# An antibody Fv against a plant SCP2 domain-containing protein

Target, an SCP2 domain-containing protein from land plants (possibly a single domain of it): MASTSTLKSAALLDQMKLHLASDAGKELSKKINFVYQFNISPKKIGIEEEIFTVDLKKGEVIKGACEGKPDATFSFKDEDFVKVATGKMNPQMAFMRGAMKIKGSLSAAQKFTPDIFPKPSKM

Starting antibody Fv: VH: QVQLVQSGAEVKKPGASVKVSCKASGYTFTEYLMHWVRQAPGQGLEWMGYIRPQSGRTKYNEKFRGKATMTSDTSASTAYMELSSLRSDDTAVYYCARALSRSRAFAYWGQGTTVTVSS VL: DIVMTQSPSTLSASVGDRVTITCKASQDIEDDVAWYQQKPGKAPKLLISDASTLQSGVPSRFSGSGSGTEFTLTISSLQPDDFATYFCQQNESTPRTFGQGTKLEIK

The predicted pose of the binder on its target:
């Protein structure tokens, strides 16, 4: 993912992939049990988007469009995704500010949590 | 700009096979599913399935399982659909299509490939 | 499979008319509907995504509405370029399915 992307978010999604393979990540994936799509834009939502699929039912993170209908689709610009993924902005605040756009099931979206990322080692 | 360019028209006899190509440009080929849609003469549109180019994973409409085989060549940014054991009712225009990033609606279509099956 | 039923099958109208095409889904599909225009010998062209989102480059006389099971495509003032066949499509689930089409003809 990160090797084929200019987004900082791609590296965080690689880290999520590794975390979801751990025992803690597998437990969290089973608890959430939804399929999410992330549309991440370099500077402005909707422009030059890169697409990532986080399938917590299968424990998969891939770069590319979801095969079926995701339970929720999140749209971010890159720096805002990084803030949410690193815990510098909580998802509820991101939604209220328009930093995160949501389409799909709101109940599924509410289960999105930064805990699906490993804790940052330096930031 | 996103472009999908398909191979030319084909005329085949019953029992033969045909392989239609769809060359993509203007986007990262591996990041989007490639869909195939059929339109028989005078009829509506039928979704046939998709391929994920990166993994080769496919999903077929059950109607076309065993008839259609979808593959891709990521180095050529090209998707393929092979139709086997052709019958006269396989006569149709076949389209490749790609969805928007934000929805599953098909924003980009190939020009269509006419396959005619006649004895 | 989700069945998409369009009405009418054929519509005759004059330039300047307001026309409405209806599509009914056999089950609730939220807003997962697209509308396409197709002219003879050409690929379909996407007009509307997500029931009501107008695509870039599509004239503002086209609009879409509806949710759940009933959806409409409206052309507010018909132009000569609008005589074509129109299809709705559900993309809620697989297999993705299209309505049978509505042929819009000049009166």
């Amino acid at each position: 993912m990160a090797s084929t992307s200019t987004l900082k978010s791609a590296a965080l999604l690689d880290q999520m992939k590794l975390h979801l393979a751990s025992d803690a990540g597998k437990e969290l994936s089973k608890k959430i049990n939804f399929v999410y799509q992330f549309n991440i834009s370099p500077k402005k939502i909707g422009i030059e988007e890169e697409i990532f699929t986080v399938d917590l039912k299968k424990g998969e993170v891939i770069k590319g469009a979801c095969e079926g209908k995701p339970d929720a689709t999140f749209s971010f610009k890159d720096e805002d995704f990084v803030k949410v993924a690193t815990g510098k902005m909580n998802p509820q605040m991101a939604f209220m500010r328009g930093a995160m756009k949501i389409k799909g099931s709101l109940s599924a979206a509410q289960k999105f949590t930064p805990d699906i990322f490993p804790k940052p080692s330096k930031m | 700009q996103v472009q999908l360019v398909q191979s030319g028209a084909e005329v085949k006899k019953p029992g033969a096979s045909v392989k239609v190509s769809c060359k993509a440009s203007g986007y990262t080929f591996t990041e989007y599913l490639m869909h195939w849609v059929r339109q028989a003469p005078g009829q509506g549109l039928e979704w046939m399935g998709y391929i994920r180019p990166q993994s080769g994973r496919t999903k077929y409409n059950e109607k076309f399982r065993g008839k259609a085989t979808m593959t891709s060549d990521t180095s050529a940014s090209t998707a393929y659909m092979e139709l086997s054991s052709l019958r006269s009712d396989d006569t149709a225009v076949y389209y490749c299509a790609r969805a928007l990033s934000r929805s599953r609606a098909f924003a980009y279509w190939g020009q269509g490939t006419t396959v005619t099956v006649s004895s | 499979d989700i069945v998409m039923t369009q009405s009418p099958s054929t519509l005759s109208a004059s330039v300047g008319d307001r026309v409405t095409i209806t599509c009914k889904a056999s089950q609730d599909i939220e807003d997962d509907v697209a509308w396409y225009q197709q002219k003879p010998g050409k690929a379909p062209k996407l007009l509307i995504s997500d029931a009501s989102t107008l695509q870039s480059g599509v004239p503002s006389r086209f609009s879409g509405s509806g949710s759940g099971t009933e959806f409409t495509l409206t052309i507010s003032s018909l132009q000569p370029d609008d005589f074509a066949t129109y299809f709705c499509q559900q993309n809620e689930s697989t297999p993705r399915t299209f309505g049978q089409g509505t042929k819009l003809e000049i009166k």

## The site

The antibody sits on target strands that include Q37, N39, I51, K63 and K103, and on the loops around E49 and from G64 to P70. The heavy chain meets the strands and the acidic E49 and E67, while acidic light-chain residues face K69 and K103. Binder residues carry H: or L: for the heavy or light chain, target residues have no prefix, and numbering is sequential along each chain.

Every structure here is modeled, and every verdict on binding is a prediction drawn from that model, with nothing measured.

## CDR-H2, CDR-H3 and CDR-L3

Can you tell whether H:R52Y improves or worsens predicted binding? It worsens it, so the starting design remains the running best. The arginine forms a salt bridge with E67 and a hydrogen bond to the A65 backbone. With tyrosine, the antibody docks differently, and the new side chain lies against E60 and I62 and bonds to the V61 backbone. A neutral ring probably cannot anchor E67 as the positive charge does.

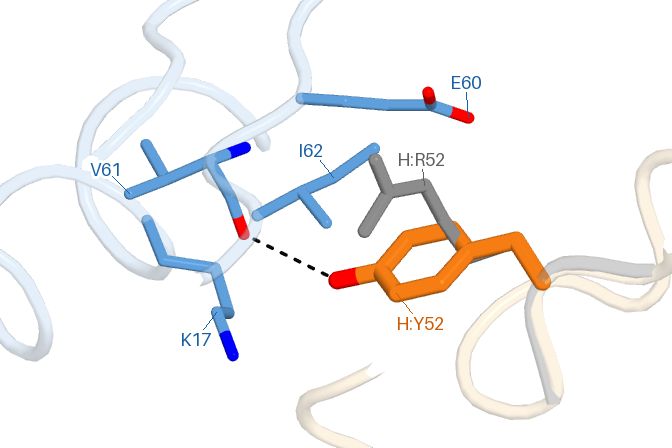
H:R52Y near target E60, V61 and I62, with the old binder laid onto the new pose, the old side chain gray, the new one orange and target residues blue. Throughout, dashed lines are the polar contacts of just the one model drawn; only those that persist from model to model count as bonds in the text.

Does H:S101P enhance binding? Yes, predicted binding improves greatly, and the mutation is carried forward. Serine hydrogen-bonds to E49, rests on I51 and bonds through its backbone to Q37 and N39. Proline only grazes Q37 and I51. Elsewhere, L:R96 gains a bond to the E67 backbone, while H:Y32 and L:E92 lose some packing. These contacts do not explain the gain, though proline may stiffen CDR-H3 in a suitable shape.

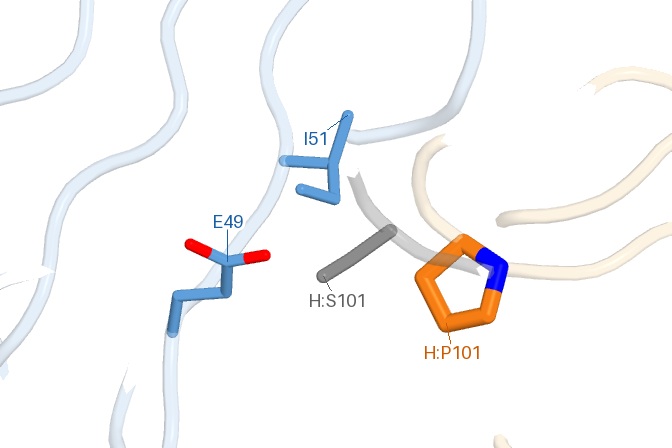
H:S101P with target E49 and I51.

Is H:R52S worth pursuing for binding? No, it is predicted to bind far worse than the running best. Arginine lies against I62 and E67, pairs with the E67 charge and bonds to the A65 backbone. With serine, the antibody cannot be placed reliably on the target. Serine is presumably missing both the reach and the charge that this position needs.

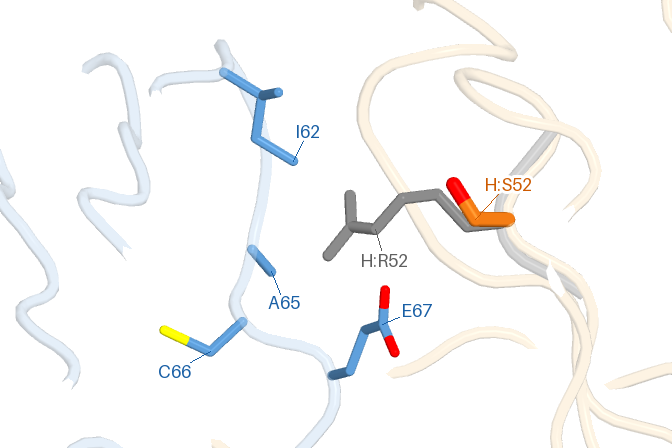
H:R52S laid onto the earlier design's pose, with target I62, A65 and E67.

If you introduce L:R96Y, does binding go down? No, predicted binding goes up, and this variant becomes the running best. The arginine's hydrogen bond to the E67 backbone gives way to light tyrosine contact with E67 and G68. New packing appears between H:E31 and G64, H:P101 and I51, and H:R104 and G68, although H:R102 no longer rests against E49. The benefit may be indirect, coming from how the heavy-chain loops settle.

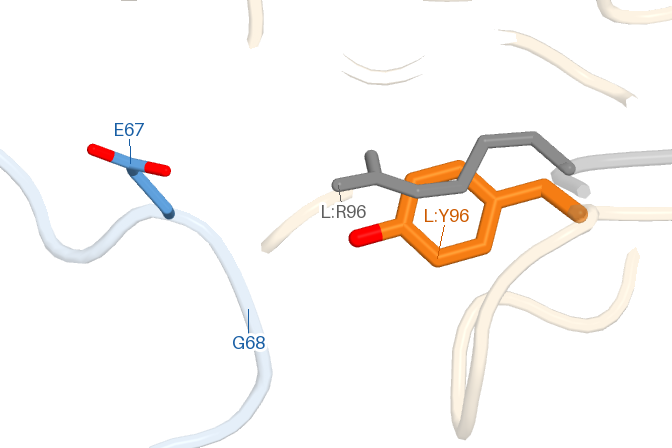
L:R96Y with target E67 and G68.

How would you characterize the outcome of H:R102Y? Predicted binding is severely impaired. The arginine's salt bridge with E49 disappears, and the antibody adopts another pose. There the tyrosine nestles among P91, Q92, F95, M100, I102, A109 and Q110, and its backbone bonds to Q92. That largely hydrophobic patch suits an aromatic ring, but apparently does not make up for leaving the earlier arrangement.

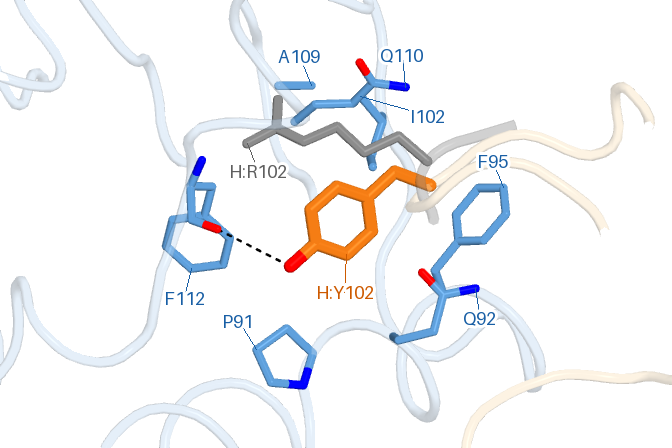
H:R102Y near target P91, Q92, F95 and I102, with the old binder laid onto the new pose.

Does H:R102S improve or worsen binding? It greatly worsens predicted binding, so arginine stays. Serine hydrogen-bonds to N39 and, through its backbone, to K103, but the E49 salt bridge is gone. Among other shifts, H:Y50 loses its bond to E67 and H:E31 comes near the like-charged E50. Neutral hydrogen bonds seem a poor exchange for the charge pair.

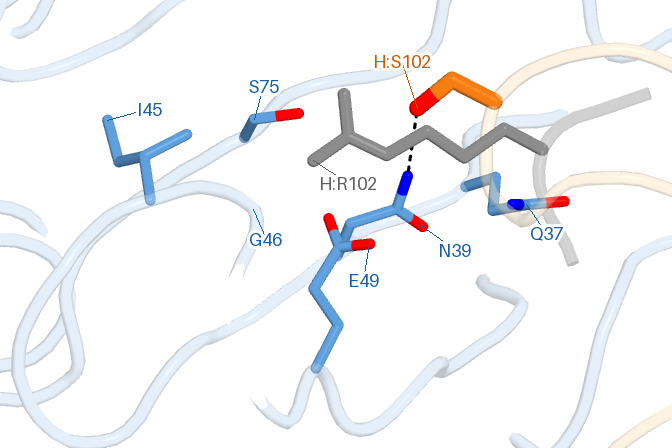
H:R102S with target Q37, N39, E49 and S75.

## Acidic side chains facing target lysines

Does L:E30Y enhance binding? No, it reduces predicted binding. The CDR-L1 glutamate forms a salt bridge with K69, which tyrosine merely brushes. H:R57 gains packing against E67, and H:R102 against E49, but this does not appear to offset the lost attraction to the lysine.

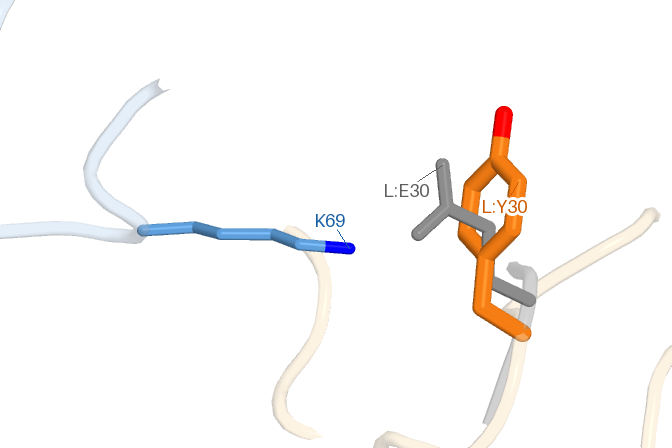
L:E30Y with target K69.

Is L:E30D worth pursuing? Not for binding, which is predicted to be about the same, so the running best keeps glutamate. Aspartate is one carbon shorter but still forms the salt bridge with K69. Together with the previous round, this suggests that charge matters more here than exact length.

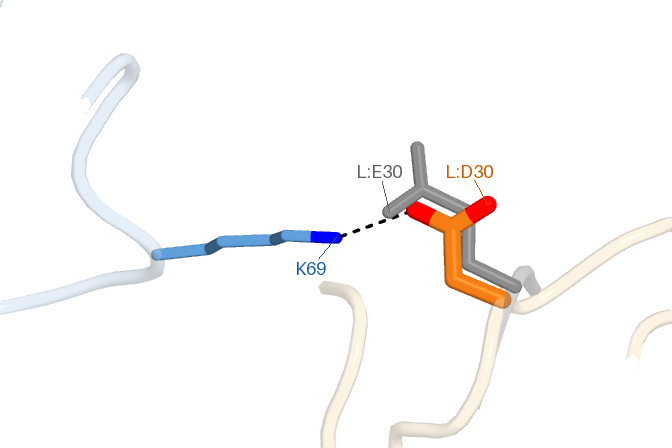
L:E30D with target K69.

So if you introduce H:E31T, does binding go down? No, it is predicted to rise, and the mutation joins the running best. Glutamate lies against K63 and G64 and forms a salt bridge with K63. Threonine instead rests on I51, keeping the backbone-to-backbone hydrogen bond with A65. Nearby, H:Y32 returns to I51 and H:T28 gains hydrogen bonding to E48, while H:P101 eases off I51 and H:Y50 loses its bond to E67. The small, branched side chain may let CDR-H1 fit the hydrophobic I51 well enough to outweigh the lost salt bridge.

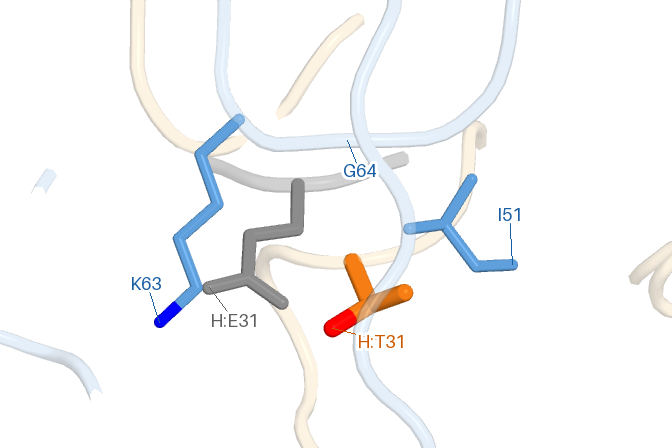
H:E31T with target I51, K63 and G64.

How would you describe the binding outcome of L:D50P? Predicted binding is impaired, and aspartate stays. Its salt bridge from CDR-L2 to K103 shrinks to a faint proline contact. The heavy chain shifts too: H:T28 lets go of E48, and H:T31 moves from I51 to K63. Loss of the charge is the simplest explanation, though proline may also distort the loop.

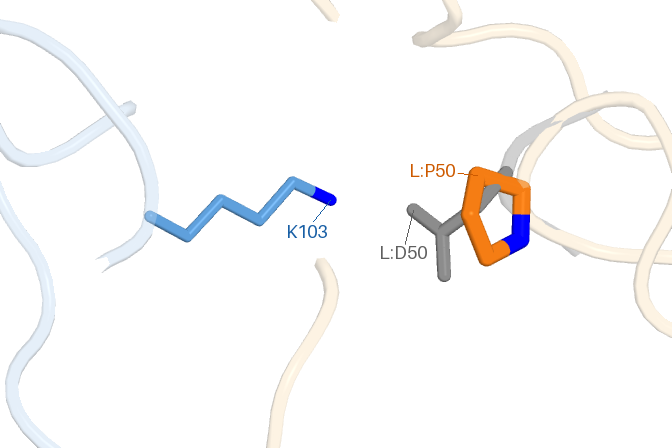
L:D50P near target K103, with the old binder laid onto the new pose.

## CDR-H3 and the residues around target E67 and K69

Can you tell whether H:R102Q improves or worsens binding? It is predicted to worsen it. In the current running best, arginine lies along N39, forms a salt bridge with E49, hydrogen-bonds to S75 and bonds through its backbone to K103. Glutamine keeps only the backbone bond, and H:T28 loses E48. Tyrosine, serine and glutamine all fall short here, which points to a need for a positive charge that reaches E49.

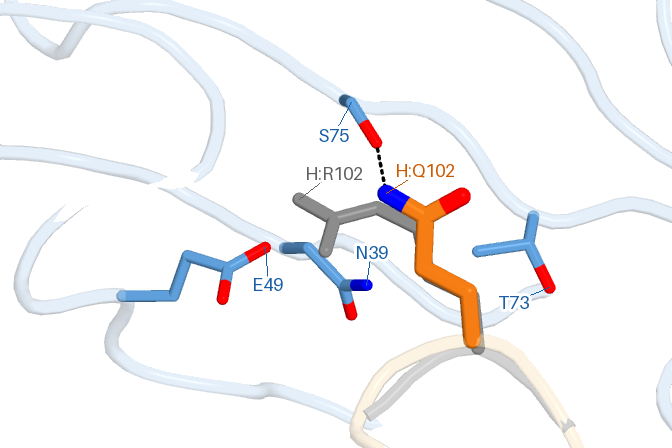
H:R102Q with target N39, E49, T73 and S75.

Does H:R104E enhance binding? No, it sharply reduces predicted binding. Arginine rests against K69 despite their like charges, so an acid might look like a better partner. Yet the antibody docks differently, and the glutamate ends up against K44. One possible reason is that L:E30, L:D32 and L:E92 already surround K69, and another acid overloads that region with negative charge.

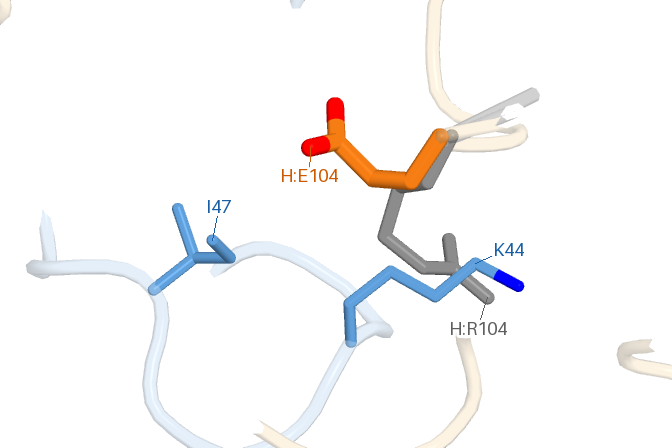
H:R104E near target K44 and I47, with the old binder laid onto the new pose.

Is H:R52Y worth pursuing on the current running best? No, it is predicted to bind far worse. Arginine still holds I62, the A65 backbone and E67, whereas this time the tyrosine variant has no dependable docking arrangement. The mutations adopted since the first round do not seem to have eased the reliance on this arginine.

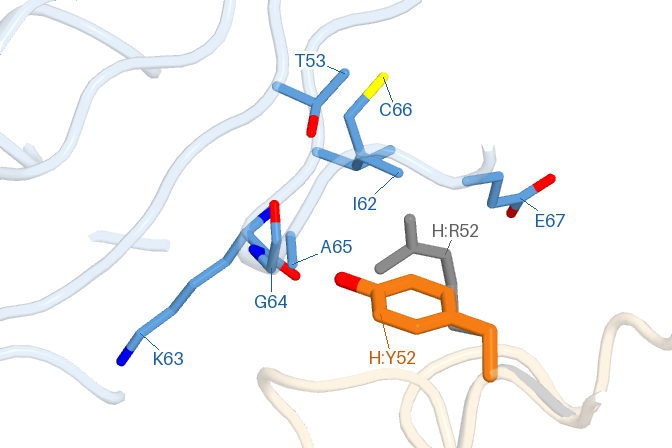
H:R52Y laid onto the earlier design's pose, with target I62, A65 and E67.

If you introduce H:S103Y, does binding go down? Yes, predicted binding drops steeply. Serine only skims K103, and tyrosine finds no consistent partner on the target. H:T28 loses E48, and H:T31 trades I51 for K63. The serine's own contact is too slight to explain the drop, but a bulky ring may disturb CDR-H3 and the seating of its neighbors.

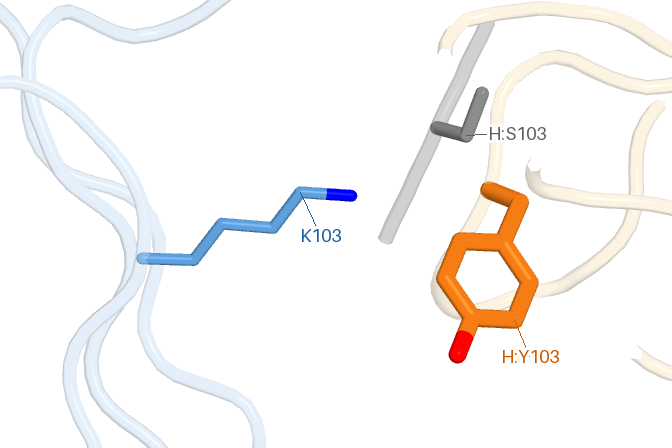
H:S103Y with target K103.

How would you characterize the outcome of L:E30W? Predicted binding is strongly impaired. The K69 salt bridge is replaced by a glancing tryptophan contact, and H:T28 again loses its hold on E48. Both aromatic replacements fare worse while aspartate is tolerated, which supports a need for negative charge here.

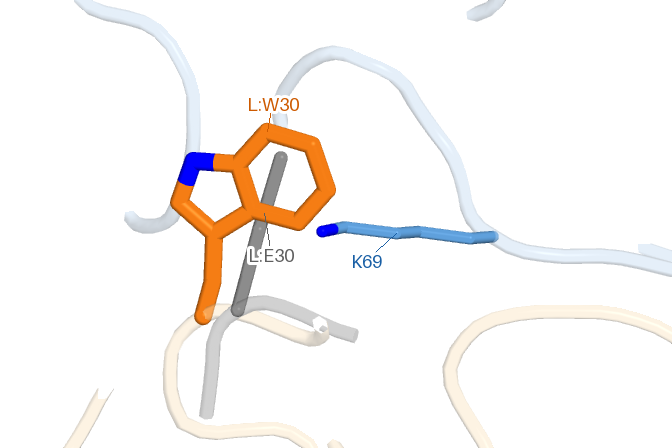
L:E30W with target K69.

Does H:R52I improve or worsen binding? It worsens predicted binding by a wide margin. In place of the arginine's grip on I62, A65 and E67, the model offers no trustworthy placement of the antibody. Isoleucine could supply hydrophobic contact, but like tyrosine and serine it cannot form a salt bridge with E67, which is probably their shared weakness.

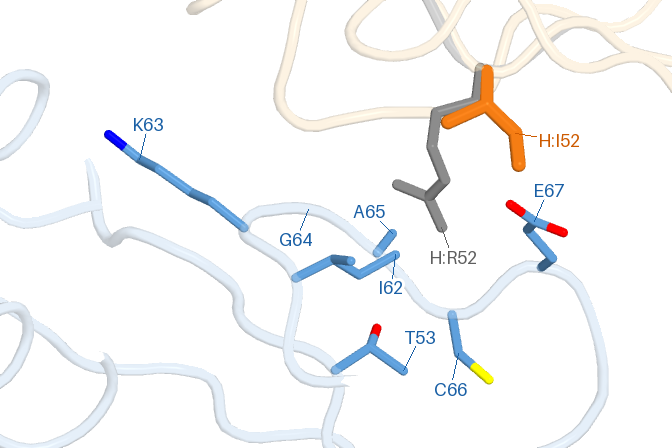
H:R52I laid onto the earlier design's pose, with target I62, A65 and E67.

Does H:L33K enhance binding? No, predicted binding falls greatly, and leucine stays. Leucine sits against E67, and although lysine could in principle pair with that acid, the variant cannot be docked with confidence. There are thus no new contacts to explain the result. With H:R52 and H:R57 already at E67, another positive charge may be crowded or poorly solvated.

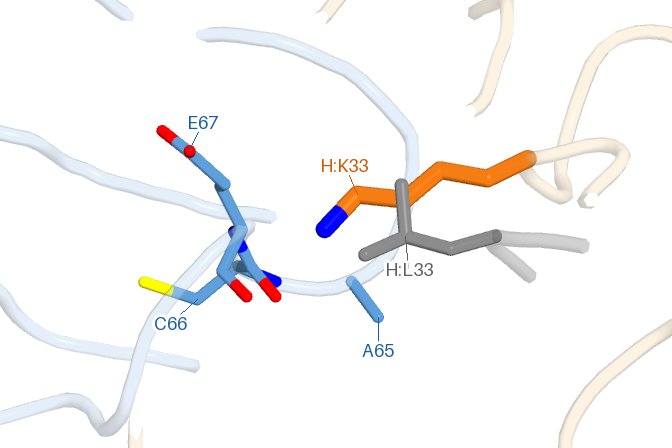
H:L33K with target A65, C66 and E67.

## The whole interface

The best design overall carries H:E31T, H:S101P and L:R96Y. It is predicted to bind far better than the start, and its interface is modeled with confidence.

Final design: VH: QVQLVQSGAEVKKPGASVKVSCKASGYTFTTYLMHWVRQAPGQGLEWMGYIRPQSGRTKYNEKFRGKATMTSDTSASTAYMELSSLRSDDTAVYYCARALPRSRAFAYWGQGTTVTVSS VL: DIVMTQSPSTLSASVGDRVTITCKASQDIEDDVAWYQQKPGKAPKLLISDASTLQSGVPSRFSGSGSGTEFTLTISSLQPDDFATYFCQQNESTPYTFGQGTKLEIK

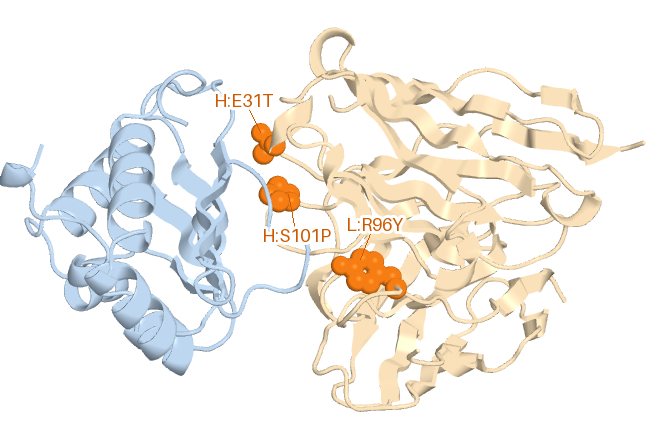
The final complex, with the target pale blue, the binder pale orange and the side chains that differ from the start as orange spheres.

The predictions favor a binder that matches this target's charges at specific places. They call for arginine at H:52, facing E67 and the A65 backbone, and at H:102, facing E49. On the light chain they favor glutamate or aspartate at L:30 for K69, and aspartate at L:50 for K103. H:R57, L:D32 and L:E92 add salt bridges and H:T28 bonds to E48, although no round mutates them.

Around those anchors, the predictions favor uncharged side chains: threonine at H:31 against I51, leucine at H:33 against E67, proline at H:101, a small serine at H:103 and tyrosine at L:96. They argue against neutral replacements for the anchoring charges and against a bulky ring at H:103. They also disfavor lysine at H:33 and glutamate at H:104, where the neighboring target charge looks inviting but already has partners.